The binder covers a patch of the head decoration protein from Roseobacteraceae that is made up of strands, their neighbouring loops and a small piece of helix. This surface mixes charged and polar side chains with aliphatic and aromatic ones.

Target sequence: MAYETKTEGPRSLGFALSEAEHGRSRDEVTIASGAGILRPGQVLGKITESGKYVPADPAATDGSQVAVAVLGYSVDASSDDALAVALTRAAQLKGPELIYDDGVDDAAKTQTQIDELAAVGLIVR

Starting sequence of the 66-residue minibinder: QSILERVFDAFDSGEYEDSVSELQQQRLLVALMRSESEEERREALREFAAENPVGEDFLEFIRRLQ

The two are predicted to dock like this:
């Protein structure tokens, strides 16, 4: 089910500069139980085994240490898994509006996650 | 402009921030993204309006999308 990428206009995601047409850059994702309350702009990694997302902690070893998405809307995954809207590809992002896990505590770690986002098509400006 | 895009634009504007909570907004968006046709999206809007207490201004917005 492929279609041409094109942006029809900016979305409510304040950190997004452009997106592919028809929301191809946005997906529903599952935020894993225990991730807490997360805000728009949170940089996310994917747990390889479950396919669920959490804040991308560079110290993680389950796959979620790699930044691959950015949360679009607030979500509360404190007690249960929660469905959320995230940018997962084909978008340009406002760098100053991104939120990083507490473990991203220096510029080198930040730049690593920016590079990881670029690898999946999320270009930080 | 598709229903999903119109709802995204409505939420992007902030116009309904006092009428529909962020959690309700995300719930609706997930339902619309899971729908496979514009008619399924109209049904999802009707179900959302029936199940969620939201402001009258947003209910009127939903009615315009029918």
């Amino acid at each position: 089910m492929a279609y041409e990428t094109k942006t029809e206009g900016p979305r409510s995601l304040g950190f997004a500069l452009s997106e592919a047409e028809h929301g191809r850059s946005r997906d529903e994702v599952t935020i894993a139980s225990g991730a807490g309350i997360l805000r728009p702009g949170q940089v996310l990694g994917k747990i390889t085994e479950s396919g669920k997302y959490v804040p991308a902690d560079p110290a993680a070893t389950d796959g979620s240490q790699v930044a691959v998405a950015v949360l679009g809307y607030s979500v509360d995954a404190s007690s249960d898994d929660a469905l959320a809207v995230a940018l997962t590809r084909a978008a340009q992002l406002k760098g100053p509006e991104l939120i990083y896990d507490d473990g991203v505590d220096d510029a080198a770690k930040t730049q690593t996650q920016i590079d990881e986002l670029a690898a999946v098509g999320l270009i930080v400006r | 402009q598709s229903i999903l895009e119109r709802v995204f634009d409505a939420f992007d504007s902030g116009e309904y921030e006092d009428s529909v909570s962020e959690l309700q907004q995300q719930r609706l968006l997930v339902a619309l993204m899971r729908s496979e046709s514009e008619e399924e999206r109209r049904e999802a809007l009707r179900e959302f309006a029936a199940e969620n207490p939201v402001g009258e201004d947003f209910l009127e917005f939903i009615r315009r999308l029918q």

All structures and outcomes described here come from computation, and none is measured. Each variant is made from, and compared with, the parent sequence, meaning the best design so far. Mutations always refer to the binder. The first parent sequence is the starting design, which the model cannot place on the target with confidence.

## Variant 1: E5A/F11L

Incorporating E5A/F11L is predicted to reduce affinity. The mutations remove a negative charge and an aromatic ring from the binder's first helix. Neither sequence has a reliable bound structure, so contacts cannot explain the difference. The starting design remains the parent sequence.

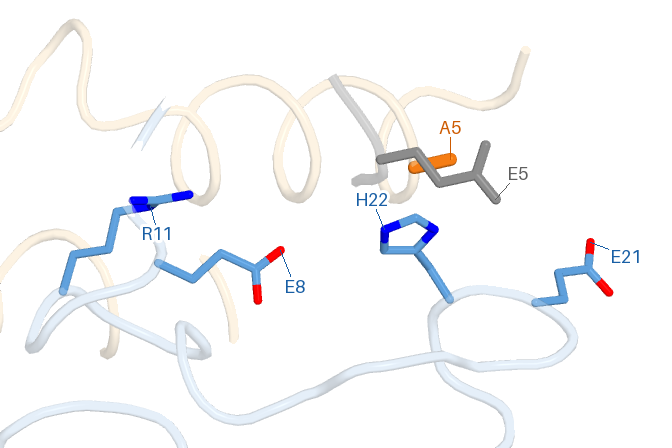
E5A near target E8, R11, E21 and H22, with the old side chain in gray, the new one in orange and target residues in blue. Only one of the repeated predictions is pictured each time, with dashes for its possible hydrogen bonds; a bond that most other predictions lack is treated as absent in the text.

## Variant 2: S21D/Q26N

Seemingly, the S21D/Q26N variant's predicted affinity is far higher than that of the parent sequence. The binder now adopts a defined position. Its N26, in helix 3, rests against target Y73 and A84 and hydrogen-bonds to the backbone of target L83 and V85. An amide suits such exposed strand backbone because it can both donate and accept hydrogen bonds. Binder D21, in a loop, makes no persistent contact, but the gain cannot be assigned to either mutation alone. Both are carried forward.

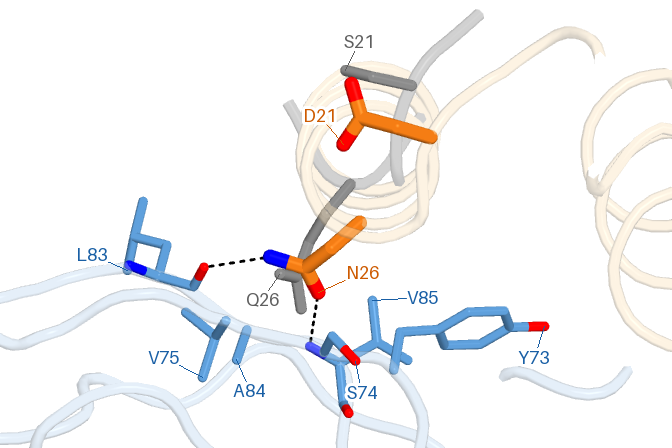
Q26N and S21D, with target Y73, S74, V75, L83, A84 and V85.

## Variant 3: N26E

N26E is expected to weaken binding greatly. The parent's hydrogen bonds to target L83 and V85 give way to a complex with no dependable arrangement. Glutamate cannot donate a side-chain hydrogen bond, and its charge is probably unwelcome beside backbone carbonyls. The binder keeps N26.

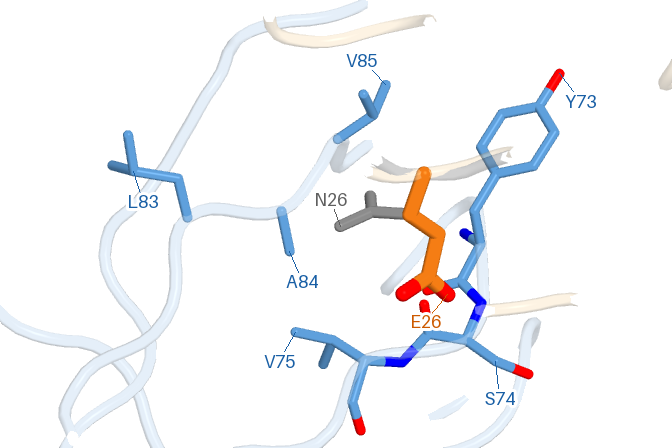
N26E beside target Y73, L83, A84 and V85.

## Variant 4: D12Q

Per the model, binding after D12Q moves downward relative to the parent sequence. Binder D12, in helix 1, forms a salt bridge with target R26 and a hydrogen bond with target Y73, whereas glutamine only grazes that arginine. The binder shifts, bringing its Q25 against target Y73, but this apparently does not repay the lost charge pair and hydrogen bond. Aspartate is retained.

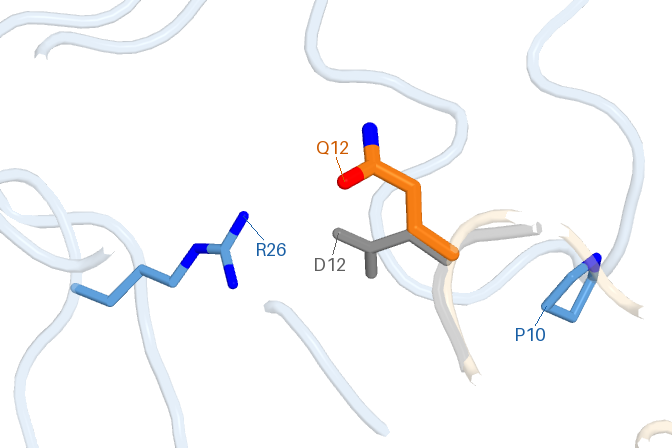
D12Q with target P10 and R26.

## Variant 5: L23F

One would expect the L23F variant to bind the target more tightly than the parent sequence. From helix 3, leucine lies against target loop residues S74, V75 and D76. Phenylalanine preserves these contacts and also reaches target I37, so the larger ring likely buries more nonpolar surface. L23F joins the parent sequence.

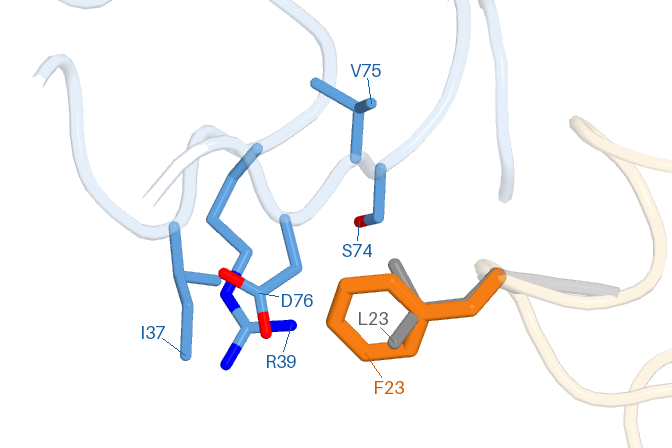
L23F among target I37, R39, S74, V75 and D76.

## Variant 6: D12E/Q25L/M33F

The model's output for D12E/Q25L/M33F is strongly impaired binding. Binder E12 maintains the salt bridge to target R26, and binder L25 touches target Y73 as the glutamine does. At position 33 in helix 3, methionine contacts target D27 and V85, while phenylalanine leaves V85 and lies along target R26, D27 and E28. The binder moves, and its F8 loses contact with target H22. A rigid ring may fit poorly where a flexible chain sits, although no mutation is isolated. None is kept.

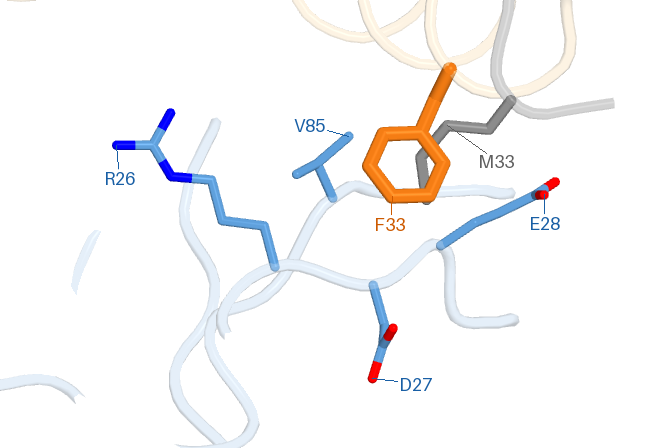
M33F with target R26, D27, E28 and V85.

## Variant 7: S13R/E17R/N26Q

Incorporating S13R/E17R/N26Q is predicted to boost affinity. Binder Q26 still packs against target Y73 and A84, but its backbone partners are target Y73, S74 and V85 instead of L83 and V85. The longer amide thus links a target loop to a strand, a plausible but unisolated source of the gain. Binder S13 only brushes target R11, and neither new arginine holds a steady contact.

All three mutations are carried forward. Glutamine is also the starting residue at position 26, so by itself it is evidently insufficient to define the bound position.

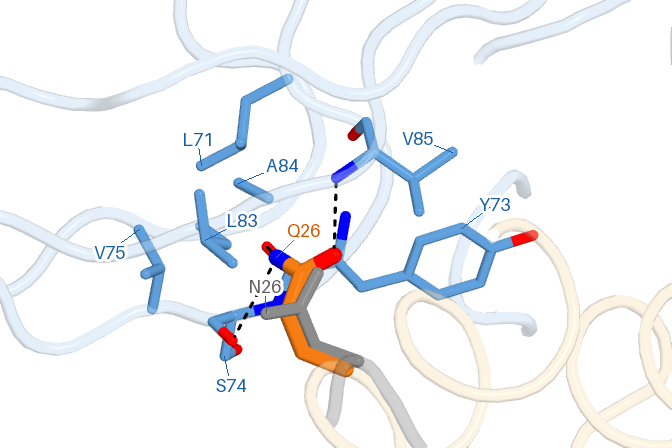
N26Q with target L71, Y73, S74, L83, A84 and V85.

## Variant 8: R17K/Q26H/R34D

The R17K/Q26H/R34D variant's modelled affinity appears far lower than that of the parent sequence. No reliable complex emerges. Histidine may be unable to reproduce the backbone hydrogen bonds of binder Q26. In addition, binder R34 in helix 3 packs against and forms a salt bridge with target E28, which an aspartate would tend to repel. Either change could account for the result, while position 17 has no stable contact to lose. The parent sequence is unchanged.

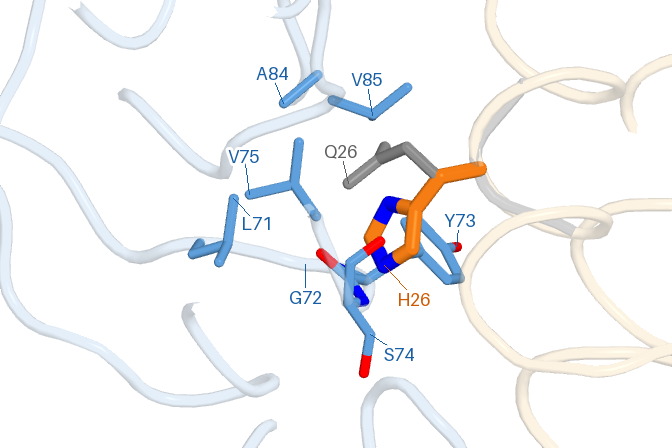
Q26H beside target Y73, S74, A84 and V85.

## Variant 9: R13K/L29R

R13K/L29R is expected to weaken binding sharply. The model no longer settles on a placement. In the parent, binder L29 in helix 3 lies against target Y73, while binder R13 has no lasting partner. Putting a long, charged side chain at a nonpolar contact is therefore the likelier cause. Both mutations are discarded.

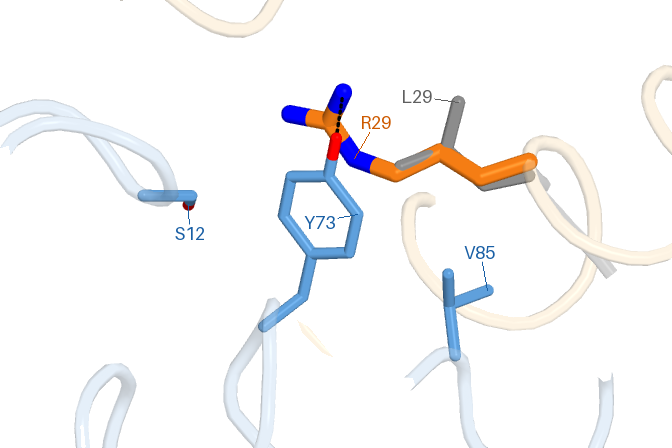
L29R with target S12, Y73 and V85.

## Variant 10: R13K/E22T/F23W

Per the model, R13K/E22T/F23W moves binding downward. Binder E22, in helix 3, pairs with target R39 and hydrogen-bonds to target S74. Threonine contacts target P40 and S74 and bonds to the latter's backbone, but forfeits the salt bridge. Binder W23 meets the same residues as phenylalanine, and K13 remains unengaged.

Elsewhere, binder F8 and D12 lose target Y73 and binder V30 loses target E28, while binder Q25 and R34 gain target Y73 and L83, respectively. The missing charge pair and this rearrangement may both contribute. The parent sequence stands.

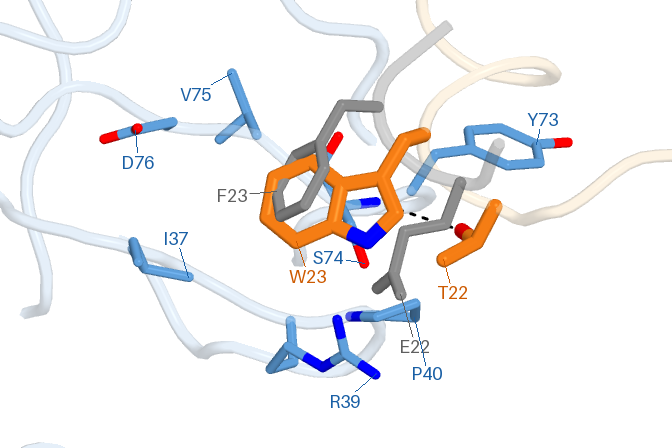
F23W and E22T, with target I37, R39, P40, S74, V75 and D76.

## Variant 11: D9N/F23V/L29W

One would expect the D9N/F23V/L29W variant to bind much more weakly than the parent sequence. Its position on the target is uncertain, and each mutation alters an existing contact. Binder D9, in helix 1, hydrogen-bonds to target H22, and asparagine removes its charge. Valine at position 23 is probably too short to reach target I37, and tryptophan at 29 may crowd target Y73. These effects cannot be separated, and the variant is dropped.

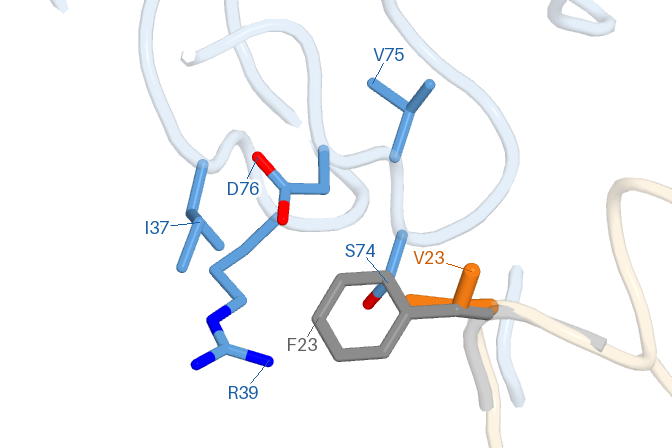
F23V among target I37, R39, S74, V75 and D76.

## Variant 12: F8T/R17M

For F8T/R17M, the model returns severely impaired binding. Binder F8, in helix 1, nestles among target H22, R26, Y73 and V85. The small, polar threonine only skims the first three and misses V85. New contacts from binder F11 and D12 to target Y73, and from binder M33 to target E28, do not compensate. Position 17 has no stable contact before or after, so losing the ring is the probable cause. Neither mutation is adopted.

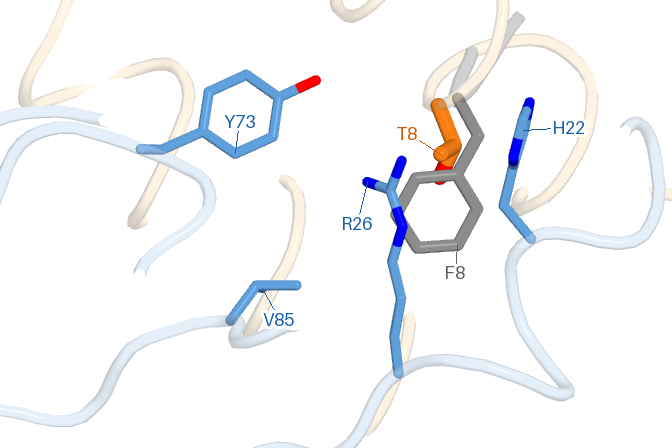
F8T with target H22, R26, Y73 and V85.

## Variant 13: Q25M

Incorporating Q25M is predicted to reduce affinity. Neither side chain at this helix 3 position consistently touches the target in this background, and binder F11 even gains contact with target Y73. The contacts do not explain the decline. The binder keeps Q25.

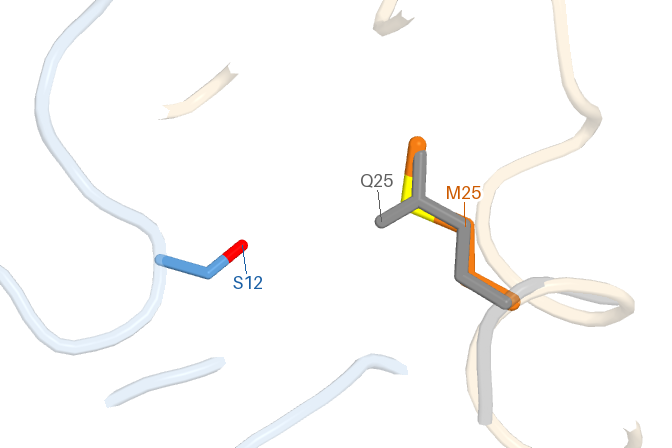
Q25M near target S12.

## Variant 14: E15P/E22D

Seemingly, the E15P/E22D variant's computed affinity is far below that of the parent sequence. Binder D22 retains the hydrogen bond and packing with target S74 but loses the salt bridge to target R39, presumably because it is shorter. Binder V30 also loses contact with target E28. Position 15 has no steady partner, yet proline could distort helix 2, so either mutation may contribute. Neither is carried forward.

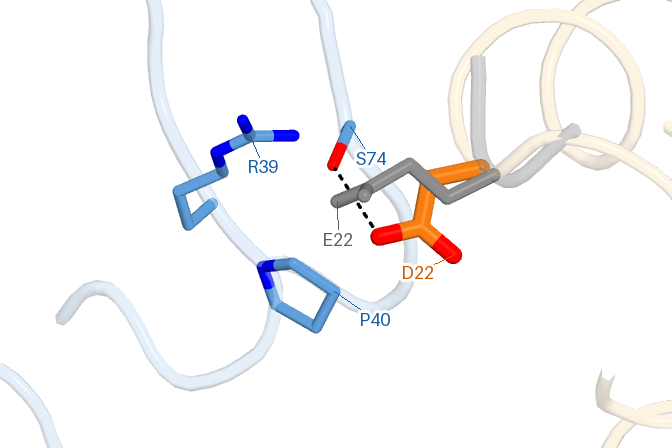
E22D with target R39, P40 and S74.

## Variant 15: F8W

F8W is expected to weaken binding greatly. Tryptophan keeps target H22 and R26 and adds G23, but gives up target Y73 and V85. Binder F11 and M33 pick up contacts with target Y73 and E28, respectively, without offsetting the loss. Together with the threonine variant, this suggests that the site selects for the size and shape of phenylalanine, which stays in place.

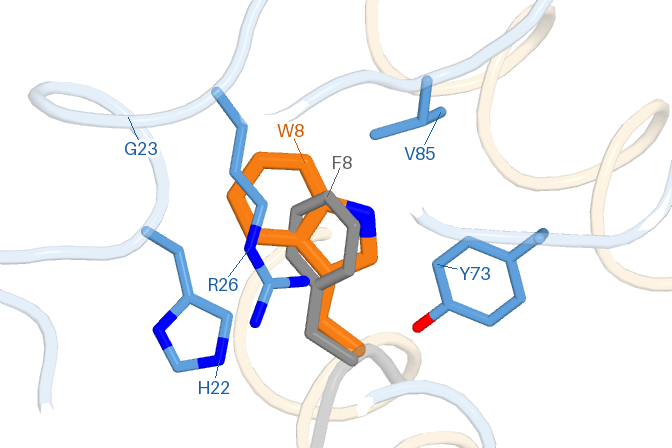
F8W among target H22, G23, R26, Y73 and V85.

## Variant 16: R17K

Per the model, binding after R17K moves neither up nor down appreciably. Neither residue at this helix 2 position engages the target steadily. This points to Q26H, R34D or both as the source of the loss in variant 8. The parent sequence retains R17.

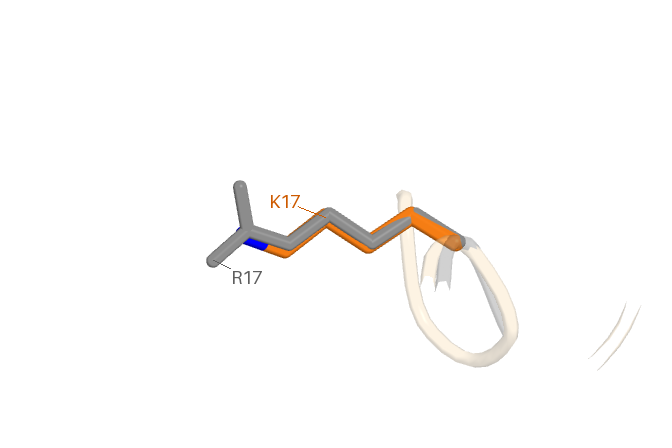
R17K, with no target residue close enough to be drawn.

## Variant 17: R17E

One would expect the R17E variant to bind about as tightly as the parent sequence. Glutamate, like arginine, finds no regular partner on the target. Because this charge reversal undoes E17R, the gain in variant 7 more likely comes from N26Q, S13R or their combination. The parent sequence is unchanged.

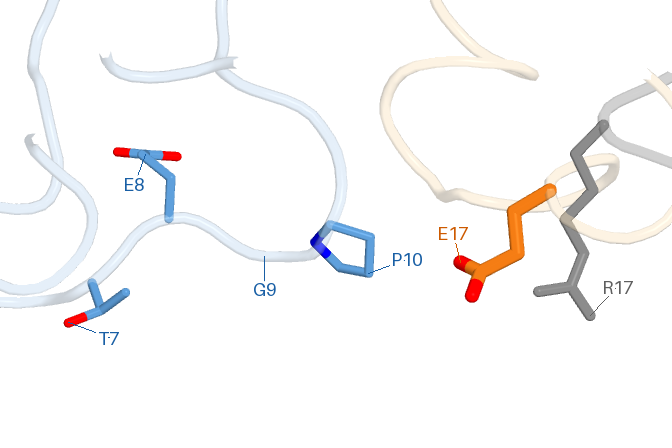
R17E with target T7, E8, G9 and P10.

## Variant 18: D12T/L29F/M33V

The model's output for D12T/L29F/M33V is heavily impaired binding. No well-defined complex remains. Threonine cannot replace the salt bridge from binder D12 to target R26, phenylalanine may fit against target Y73 less well than leucine, and valine may fall short of target D27 and V85. Threonine and valine are also less favourable in helices. The individual contributions are unresolved, and no mutation is kept.

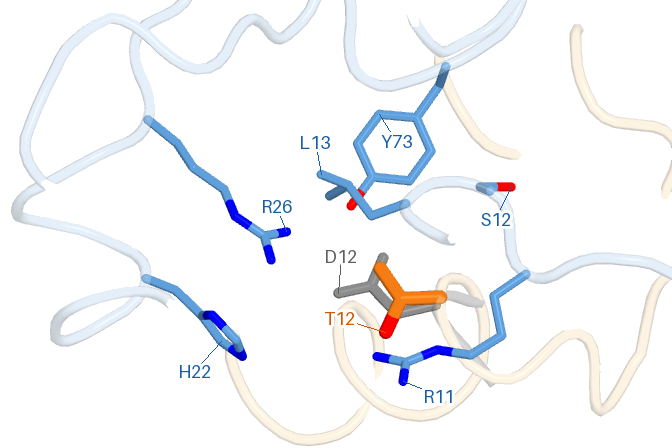
D12T with target R11, H22, R26 and Y73.

## The best design and what the target favours

The best design is variant 7, which differs from the start by S13R/E17R/S21D/L23F. It is predicted to bind far better than the starting design, through a confidently modelled interface.

Final sequence: QSILERVFDAFDRGEYRDSVDEFQQQRLLVALMRSESEEERREALREFAAENPVGEDFLEFIRRLQ

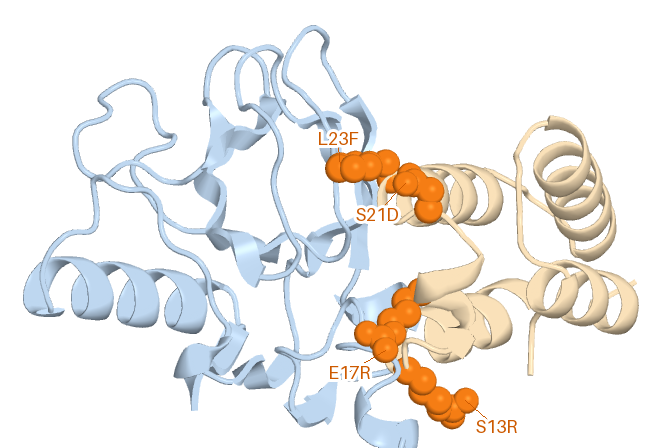
The whole final complex, with the target in pale blue, the binder in pale orange and side chains that differ from the start as orange spheres.

The predictions favour a binder that presents helices 1 and 3 to the surface around target Y73 and V85. At the centre, binder position 26 calls for a neutral amide that hydrogen-bonds to the target backbone. Asparagine can serve, and glutamine does so in the best design. Around it, the favoured nonpolar side chains are closely matched in size to their sites. Binder F8 sits among target H22, R26, Y73 and V85, and binder F23 spans target I37 and the S74 to D76 loop. Binder L29 covers target Y73, binder V30 meets target E28, L83 and A84, and binder M33 lies on target D27 and V85.

The predictions also favour complementary charges: binder D12 with target R26, binder E22 with target R39, and binder R34 with target E28. Binder D9 adds a hydrogen bond to target H22. Single mutations support the preferences at binder positions 8, 12, 23 and 26, whereas the others rest on combined mutations or, for V30, on contacts alone. Position 17 tolerates either charge, and glutamine is preferred to methionine at 25 for reasons that remain unclear.

The clearest changes to avoid, according to the model, are an acid at binder position 26, tryptophan at 8 and loss of the charge at 12. Combined mutations also argue against small residues at 8 or 23, a shorter side chain at 22, histidine at 26, charge or added bulk at 29, phenylalanine or valine at 33, an acid at 34 and proline in helix 2.